# Fitting a minibinder to a SnoaL-like protein

How does a small helical protein grip a surface that is both oily and acidic? This site on a bacterial SnoaL-like domain-containing protein mixes leucine, valine and phenylalanine with aspartate and glutamate, many of them in loops. Covering nonpolar side chains is generally favorable, but stripping water from the neighboring charges has a cost.

The target sequence is: MKKIASLLCLAAVFACNNPKADTNTKPESTATSANEKLVKQYFEHFNNHDWQKMAAMYAEPADFKDPSLGPGIVKQTRKQIADKYTELQEVLTDVHDSVVQVYPSGEKNIIVEFVSTGTAPDGSKFELPICTVFTIENGLIVKDFTYYDNFEE

The starting binder, 90 residues long, is: MEEEKRELRRLLRRLFRAALADPNRSFGGAAFVLLVSIYKNIREENNFEGVESNLRVIREKFAGSPAVQELAEELLRLARRIIEKQRRAQ

This is the structural model for those sequences.
């Protein structure tokens, strides 16, 4: 009765070799990999403070949702995006985004948990955990929906 | 001290709404960082010199907003009163 270990091995091998279960339930693994690389490149540009290269990764314009832009969805041009982060760097000259976790979600979406840090003008450390949902179409970010706690408790 | 801190937080919420309502200035990440930093100065740090420092930058960034300027001025007056009160109490 305790020698059924071979059935478990066969089930694992069969599950790994089941292409029909894989055909339409995990579409576009290649597209998802490309989108993950795009998001990694985004944070490289961000952390190098290369706002022009970062902004060029967006569609012109892109849809933003961010508490710092007010309620609702706001369209931003590449110039507006670059100018926003140039202004941010004037306040947080050492601004840095540390990626915690990346979650691909469907064909087009990449969800990122990260922590944004820097030194505020009063010399104190700024630290903000952030969740961003990137929607990517044709190799460009078309939506940047950002969520974080504000001071409204 | 706690009453004064509650008043500062109330004024800060009004400043945040005034900044969001400014049609001529994108509120942006820079302004949000400053407002979050002021909130932490008040609530967590009792660092009212920090409030003053961060508010000066807010005033510069919203120089064209009378609503933001008025609220920032009121916040500055209260923060300075707290600083003076603390120095006298040593």
């Amino acid at each position: 009765m305790k020698k059924i270990a071979s059935l478990l091995c066969l089930a694992a091998v069969f599950a790994c070799n089941n292409p029909k279960a894989d055909t339409n339930t995990k579409p576009e693994s290649t597209a998802t990999s490309a989108n993950e690389k795009l998001v990694k490149q985004y944070f490289e540009h961000f952390n190098n403070h290369d706002w022009q290269k970062m902004a060029a990764m967006y569609a012109e314009p892109a849809d933003f949702k961010d508490p710092s832009l007010g309620p609702g969805i706001v369209k931003q041009t590449r110039k507006q995006i670059a100018d926003k982060y140039t202004e941010l760097q004037e306040v947080l000259t050492d601004v840095h985004d540390s990626v915690v976790q990346v979650y691909p979600s469907g064909e087009k979406n990449i969800i990122v948990e990260f922590v944004s840090t820097g030194t505020a003008p009063d010399g104190s450390k700024f630290e903000l955990p952030i969740c961003t949902v990137f929607t990517i179409e044709n190799g460009l970010i078309v939506k940047d929906f950002t969520y974080y706690d504000n001071f409204e408790e | 001290m706690e009453e004064e801190k509650r008043e500062l937080r109330r004024l800060l919420r009004r400043l945040f709404r005034a900044a969001l309502a400014d049609p001529n200035r994108s509120f942006g990440g820079a302004a949000f960082v400053l407002l979050v930093s002021i909130y932490k100065n008040i609530r967590e740090e009792n660092n009212f010199e920090g409030v003053e420092s961060n508010l000066r930058v807010i005033r510069e960034k919203f120089a064209g907003s009378p609503a933001v300027q008025e609220l920032a001025e009121e916040l500055l007056r209260l923060a300075r009163r707290i600083i003076e009160k603390q120095r006298r109490a040593q």

All structures and outcomes here are computed, with each verdict coming from the score of a predicted interface and none from an experiment. Changes are always in the binder, and each variant is built on and compared with the current lead, initially the starting design.

## F27Y and N54G

What happens when Phe27, in binder helix 2, gains a hydroxyl while Asn54, in helix 3, loses its side chain? Phe27 has no consistent partner, whereas Asn54 rests against target Asp122.

Predicted affinity decreases sharply, and the binder cannot be placed reliably. Glycine may both remove a contact and loosen the helix, but the two changes cannot be separated here.

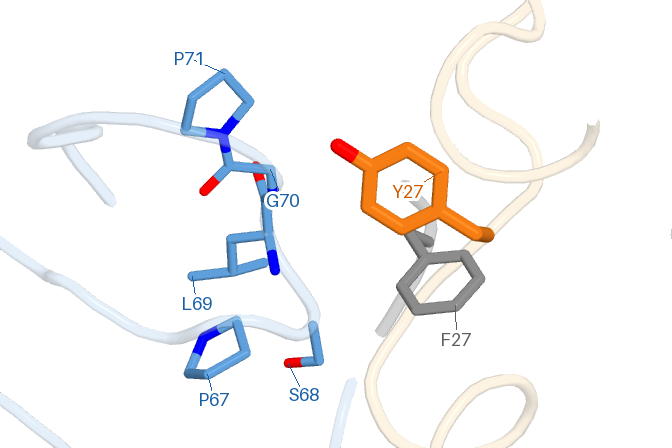
F27Y near target Pro67, Ser68, Leu69, Gly70 and Pro71, with the old side chain gray, the new one orange and target residues blue. In every panel, a dashed line is a polar contact in that particular model; only those that persist from model to model count as bonds in the text.

## G50N

Gly50, in binder helix 3, only grazes target Asp122. How does asparagine fare there?

The variant is far inferior by the score, and its position on the target is uncertain. One possibility is that a side chain here crowds the target's loop.

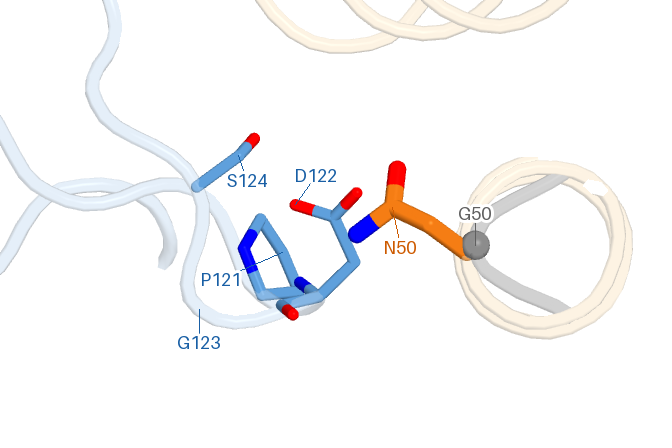
G50N overlaid on the earlier design's pose, with target Pro121, Asp122, Gly123 and Ser124.

## S26N and F27Y

Neither Ser26 nor Phe27, in binder helix 2, keeps a steady hold on the target. Does changing them to asparagine and tyrosine matter?

The pair is predicted to diminish binding. No dependable arrangement emerges, and the original contacts do not explain the loss.

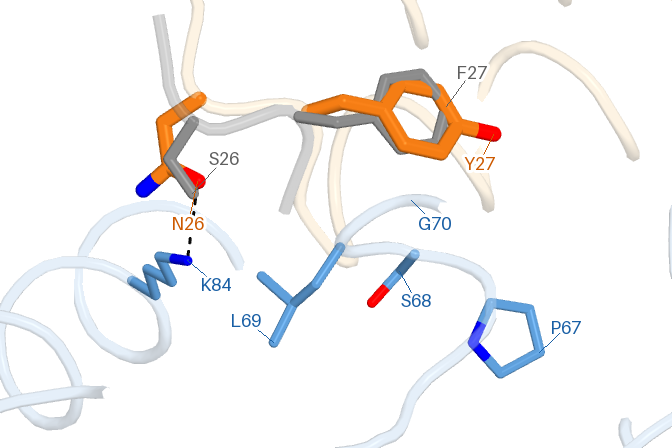
S26N and F27Y near target Pro67, Ser68, Leu69, Gly70 and Lys84.

## N54E

What does glutamate do in place of binder Asn54, which lies against target Asp122?

Predicted affinity decreases steeply, leaving no trustworthy model of the complex. Repulsion between neighboring carboxylates is a likely contributor. Together with the glycine variant, this suggests that a neutral amide suits the position.

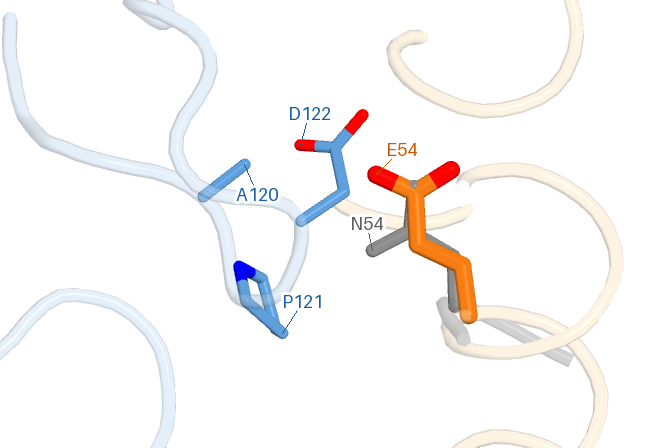
N54E overlaid on the earlier design's pose, with target Ala120, Pro121 and Asp122.

## N41D

Asn41, in binder helix 2, forms a hydrogen bond with target Asp122. Can the similarly shaped aspartate take its place?

By the score this variant is far inferior, and its binding mode is unresolved. Asparagine's amide can donate a hydrogen bond to a carboxylate, while charged aspartate cannot, so an attraction probably becomes a repulsion.

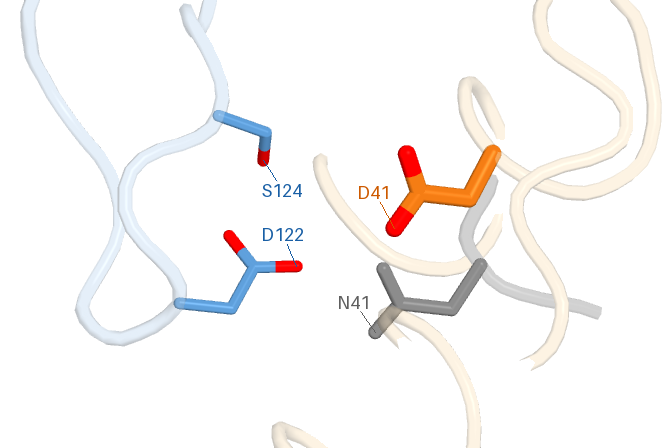
N41D beside target Asp122 and Ser124.

## F27Y and Y39E

In binder helix 2, Tyr39 leans on target Phe151 and Phe27 has no regular contact. What follows from glutamate at 39 and tyrosine at 27?

Predicted affinity is essentially unchanged, so the starting design remains the current lead. Glu39 still meets target Phe151, and Tyr27 reaches target Glu87. Binder Arg13 also gains a salt bridge to target Glu153, and binder Phe32 touches Phe151. These additions may offset the loss of the ring at 39.

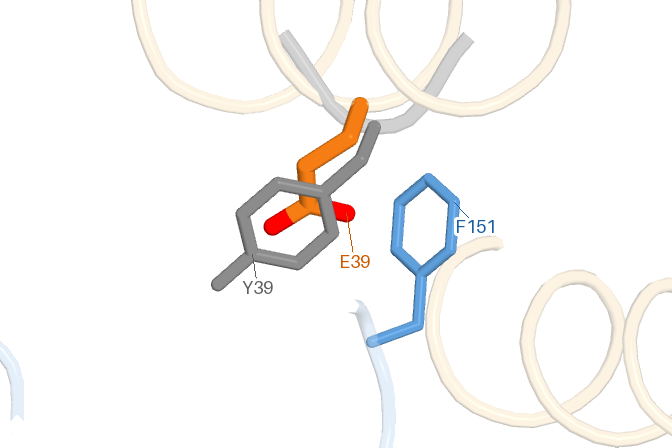
Y39E beside target Phe151.

## Y39F

What if binder Tyr39, lying against target Phe151, keeps its ring and sheds only its hydroxyl?

This change is predicted to diminish binding greatly, and the binder finds no convincing placement. The contacts do not explain why: the hydroxyl has no identified hydrogen bond to the target, and the previous variant tolerates losing tyrosine altogether.

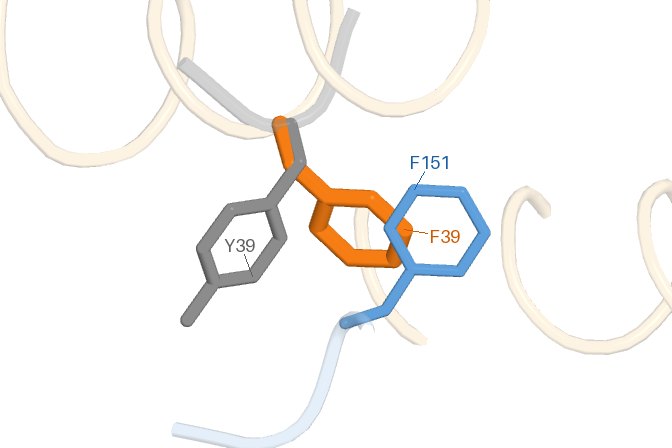
Y39F beside target Phe151.

## L20I and G50H

Leu20, in binder helix 1, touches target Gly70, while binder Gly50 brushes target Asp122. How do isoleucine and histidine compare?

The variant is far inferior by the score, with no reliable geometry to inspect. Histidine may crowd the loop, as proposed for asparagine at 50, although isoleucine's branching near the backbone could also contribute.

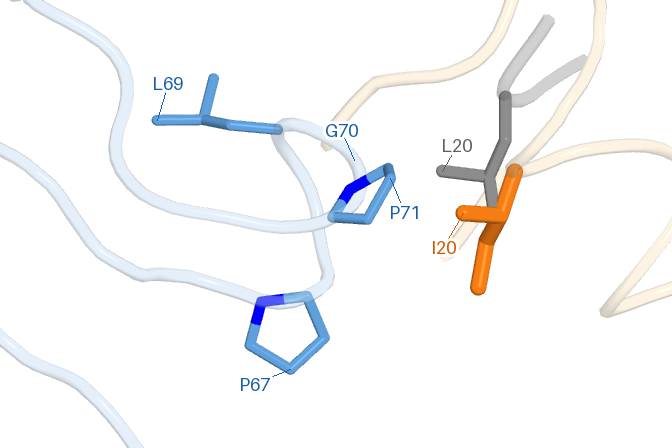
L20I near target Pro67, Leu69, Gly70 and Pro71.

## L20P and L34Y

What comes of putting proline at binder Leu20, beside target Gly70, and tyrosine at binder Leu34, which nestles against target Val91 and Pro121 from helix 2?

Predicted affinity decreases greatly, and the modelled complex becomes uncertain. Proline could disrupt helix 1, and tyrosine could be too bulky for leucine's nonpolar niche. Either or both may be responsible.

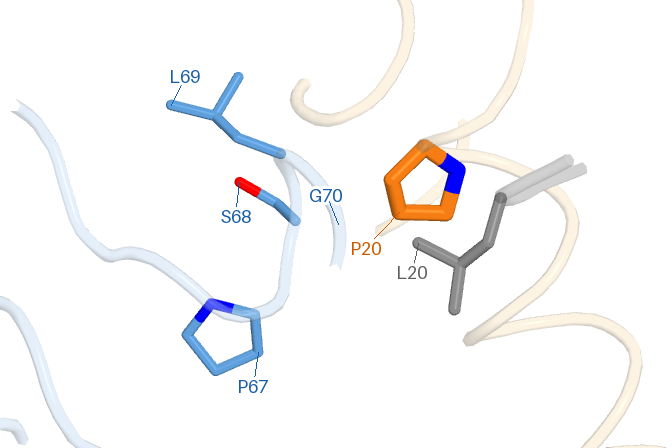
L20P near target Pro67, Ser68, Leu69 and Gly70.

## F27I and S37Q

Ser37, in binder helix 2, just reaches target Ala120 and Phe126, and binder Phe27 lacks a stable partner. What do glutamine at 37 and isoleucine at 27 bring?

The variant is far superior by the score and becomes the current lead. Gln37 lies against target Ala120 and Phe126 and forms hydrogen bonds with Ser124 and the backbone of Lys125. Ile27 meets target Glu87, and binder Asn54 gains a hydrogen bond to target Asp122. Glutamine's length plausibly carries its amide to partners that serine cannot reach, though neither change is tested alone.

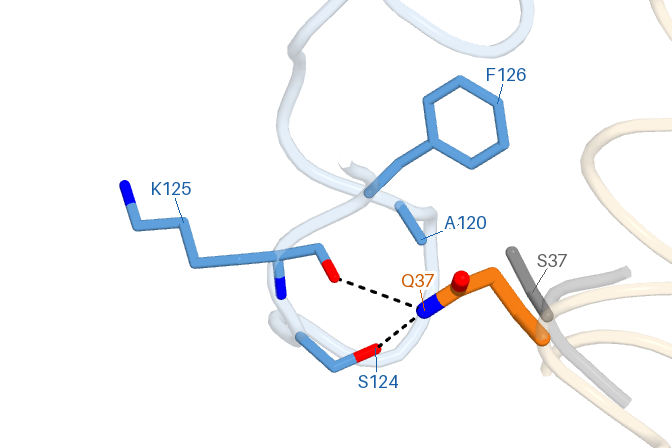
S37Q with target Ala120, Ser124, Lys125 and Phe126.

## F16R

Phe16, in binder helix 1, sits against target Phe151. What is the effect of trading its ring for arginine's positive charge?

Predicted affinity increases, and the change is carried forward. Arg16 forms a hydrogen bond with target Asn150 and a salt bridge with Glu152. Binder Arg13 pairs with target Glu153, while binder Leu35 loses touch with Phe151. A long, basic side chain seems to complement the target's acidic tail.

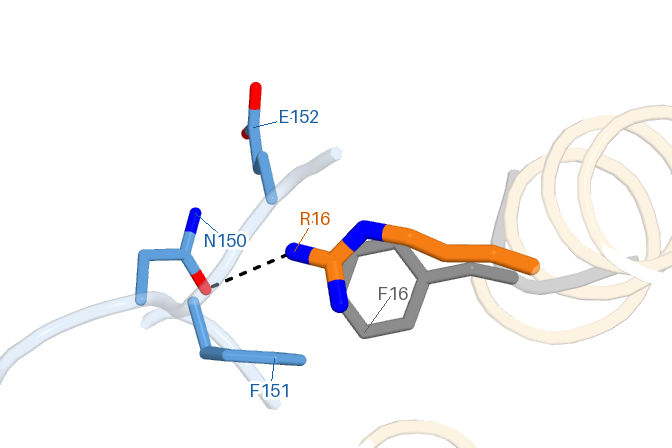
F16R with target Asn150, Phe151 and Glu152.

## V33P

How does proline serve at Val33, where binder helix 2 meets target Leu92 and Phe126?

The variant is inferior by the score. Pro33 keeps both partners and adds target Leu88, but nearby contacts rearrange. Binder Gly29 gains a backbone hydrogen bond to target Ser68, while binder Gln37 loses its bond to target Lys125 and binder Ala30 leaves target Val91. Lacking a backbone NH, proline probably distorts the helix.

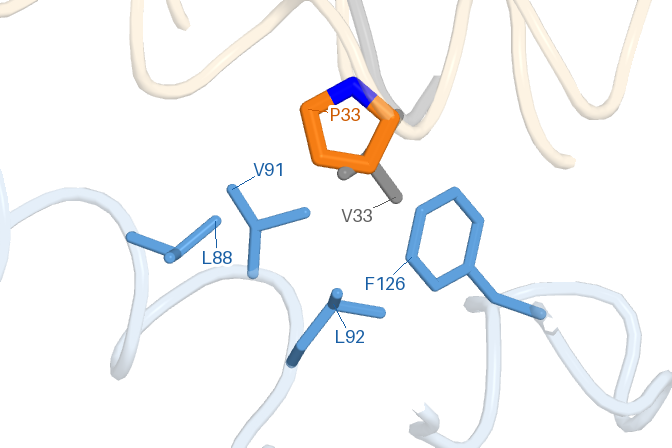
V33P among target Leu88, Val91, Leu92 and Phe126.

## R16Y and Q37D

Binder Arg16 engages target Asn150 and Glu152, and binder Gln37 contacts target Ala120, Ser124, Lys125 and Phe126. What happens with tyrosine and aspartate in their places?

Together they are predicted to diminish binding severely, and the binder shifts. Tyr16 touches target Phe151 and forms a hydrogen bond with the backbone of Pro67, but Asp37 finds no lasting partner. Losing both sets of polar contacts while making the binder more negative probably accounts for the drop.

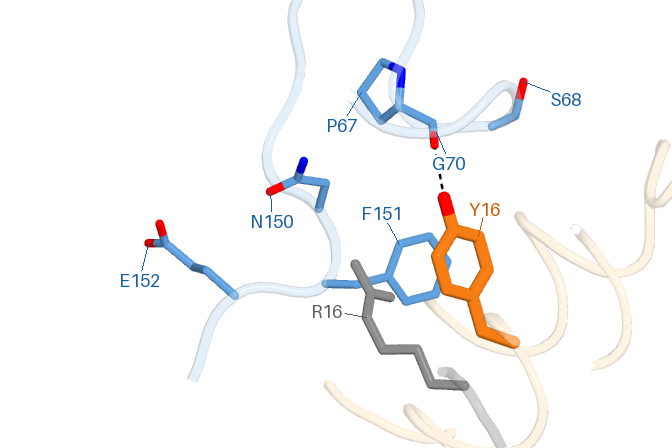
R16Y with target Pro67, Ser68, Gly70, Asn150, Phe151 and Glu152.

## S26G and Y39K

In the current lead, Ser26 touches target Asp83, and Tyr39 lies along target Phe151 and Glu153. Do glycine and lysine alter the balance?

The score is about level, and neither change is kept. Gly26 makes only glancing contacts, while Lys39 forms a hydrogen bond with the Phe151 backbone. Binder Phe32 gains nonpolar contacts, but binder Arg13 loses its salt bridge and Asn54 its hydrogen bond, so the effects may cancel.

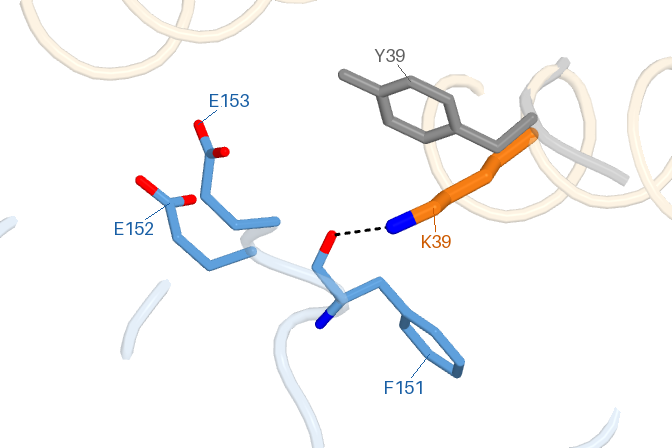
Y39K beside target Phe151, Glu152 and Glu153.

## R25P and K61M

Arg25, in binder helix 2, touches target Val74 and forms a hydrogen bond with the Leu69 backbone. Lys61, in binder helix 3, makes salt bridges with target Glu87 and Glu90. How do proline and methionine perform instead?

Predicted affinity decreases sharply. Pro25 holds no steady contact, Met61 merely skims target Val91, and binder Gln37 slips off target Phe126. Removing two positive charges beside an acidic surface is a plausible cause, though proline's backbone constraints may matter too.

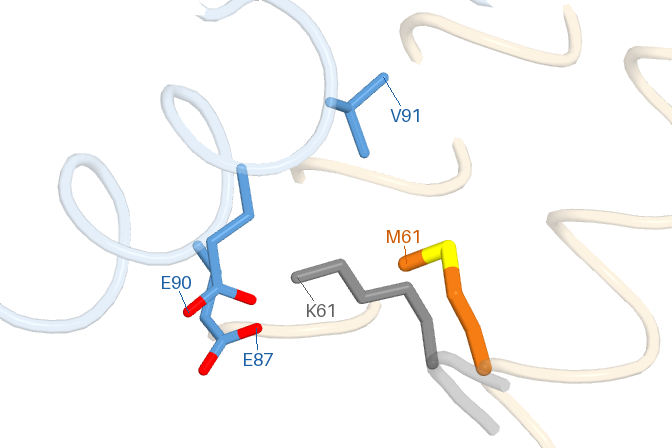
K61M with target Glu87, Glu90 and Val91.

## V36K and S53I

What if lysine replaces Val36, where binder helix 2 touches target Phe126 and Phe151, and isoleucine replaces Ser53, where helix 3 touches target Asp122?

The pair is predicted to boost binding, making this the current lead. Lys36 keeps both aromatic partners, presumably through its hydrocarbon stem, and Ile53 covers target Pro121 as well as Asp122. Binder Arg16 gains contact with Phe151 and takes over the salt bridge to target Glu153 from binder Arg13. Added nonpolar contact and positive charge could both help, but their shares are unknown.

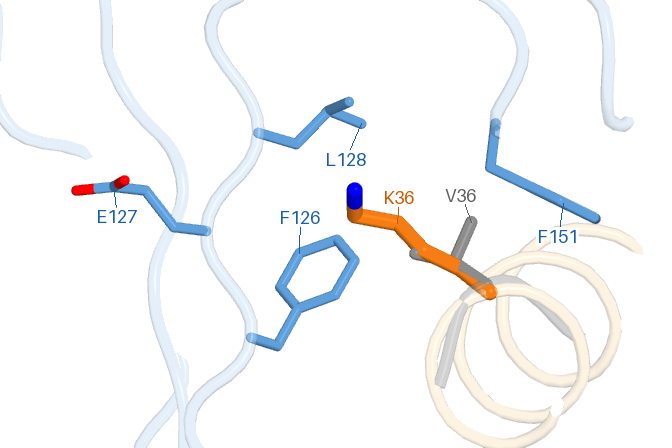
V36K with target Phe126, Glu127, Leu128 and Phe151.

## I27Y and Y39L

Binder Ile27 rests on target Glu87, and binder Tyr39 on target Phe151 and Glu153. What results from tyrosine at 27 and leucine at 39?

Predicted affinity holds roughly steady, and the current lead stays. Both new side chains retain their predecessors' partners, suggesting some latitude in shape. Binder Phe32 gains target Phe126, while binder Arg43 loses its salt bridge to target Glu152.

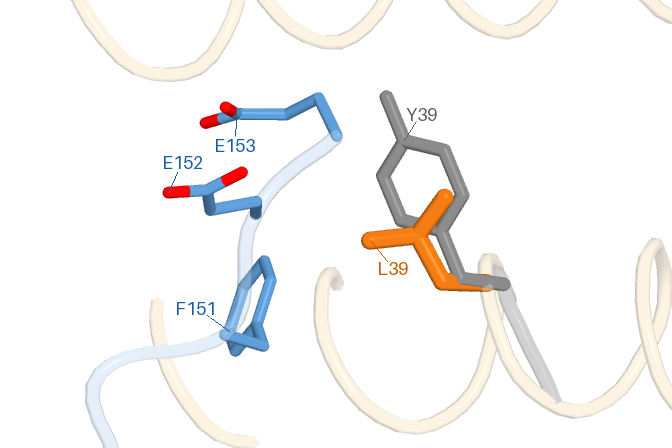
Y39L beside target Phe151, Glu152 and Glu153.

## R25K and V33P

Binder Arg25 now lies against target Leu69, and binder Val33 against target Val91, Leu92 and Phe126. How does lysine at 25 combine with proline at 33?

By the score, the variant is inferior. Lys25 preserves the Leu69 contact, and Pro33 exchanges target Val91 for Leu88. Once again binder Gln37 loses its hydrogen bond to the target backbone and binder Ala30 leaves Val91. The resemblance to V33P alone points to proline as the likely cause.

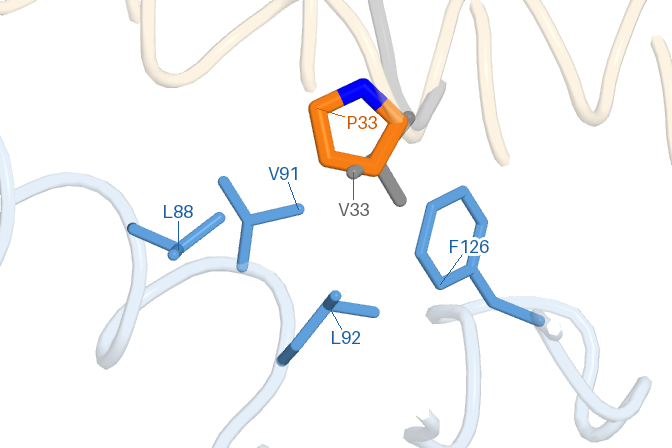
V33P with target Leu88, Val91, Leu92 and Phe126.

## What this target wants from a binder

The best design carries F16R, F27I, V36K, S37Q and S53I. It is far superior to the start by the score, and its interface is predicted with confidence.

Its sequence is: MEEEKRELRRLLRRLRRAALADPNRSIGGAAFVLLKQIYKNIREENNFEGVEINLRVIREKFAGSPAVQELAEELLRLARRIIEKQRRAQ

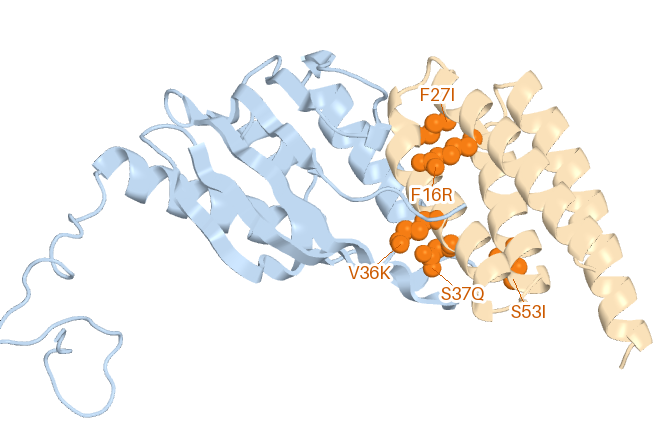
The whole final complex, with the target pale blue, the binder pale orange and side chains that differ from the start shown as orange spheres.

The predictions favor an undistorted helix 2 with a nonpolar center. Binder Ala30, Phe32, Val33, Leu34 and Leu35 cover a patch formed by target Val91, Leu92, Pro121, Phe126, Leu128, Tyr148 and Phe151. Binder Lys36 and Ile53, introduced together, contribute to that coverage.

Around this center, they favor neutral amides facing the target stretch from Asp122 to Lys125: glutamine at binder position 37 and asparagine at 41 and 54. Long basic side chains suit the acidic edges, where binder Arg16 and Arg43 pair with target Glu153 and Glu152, and binder Lys61 with target Glu87 and Glu90.

Binder positions 27 and 39 accept several side chains in paired changes, although the unexplained loss with Y39F calls for caution. The predictions argue against acids at binder positions 41 and 54, and probably 37, against larger residues in place of Gly50, and against proline in the helices that meet the target.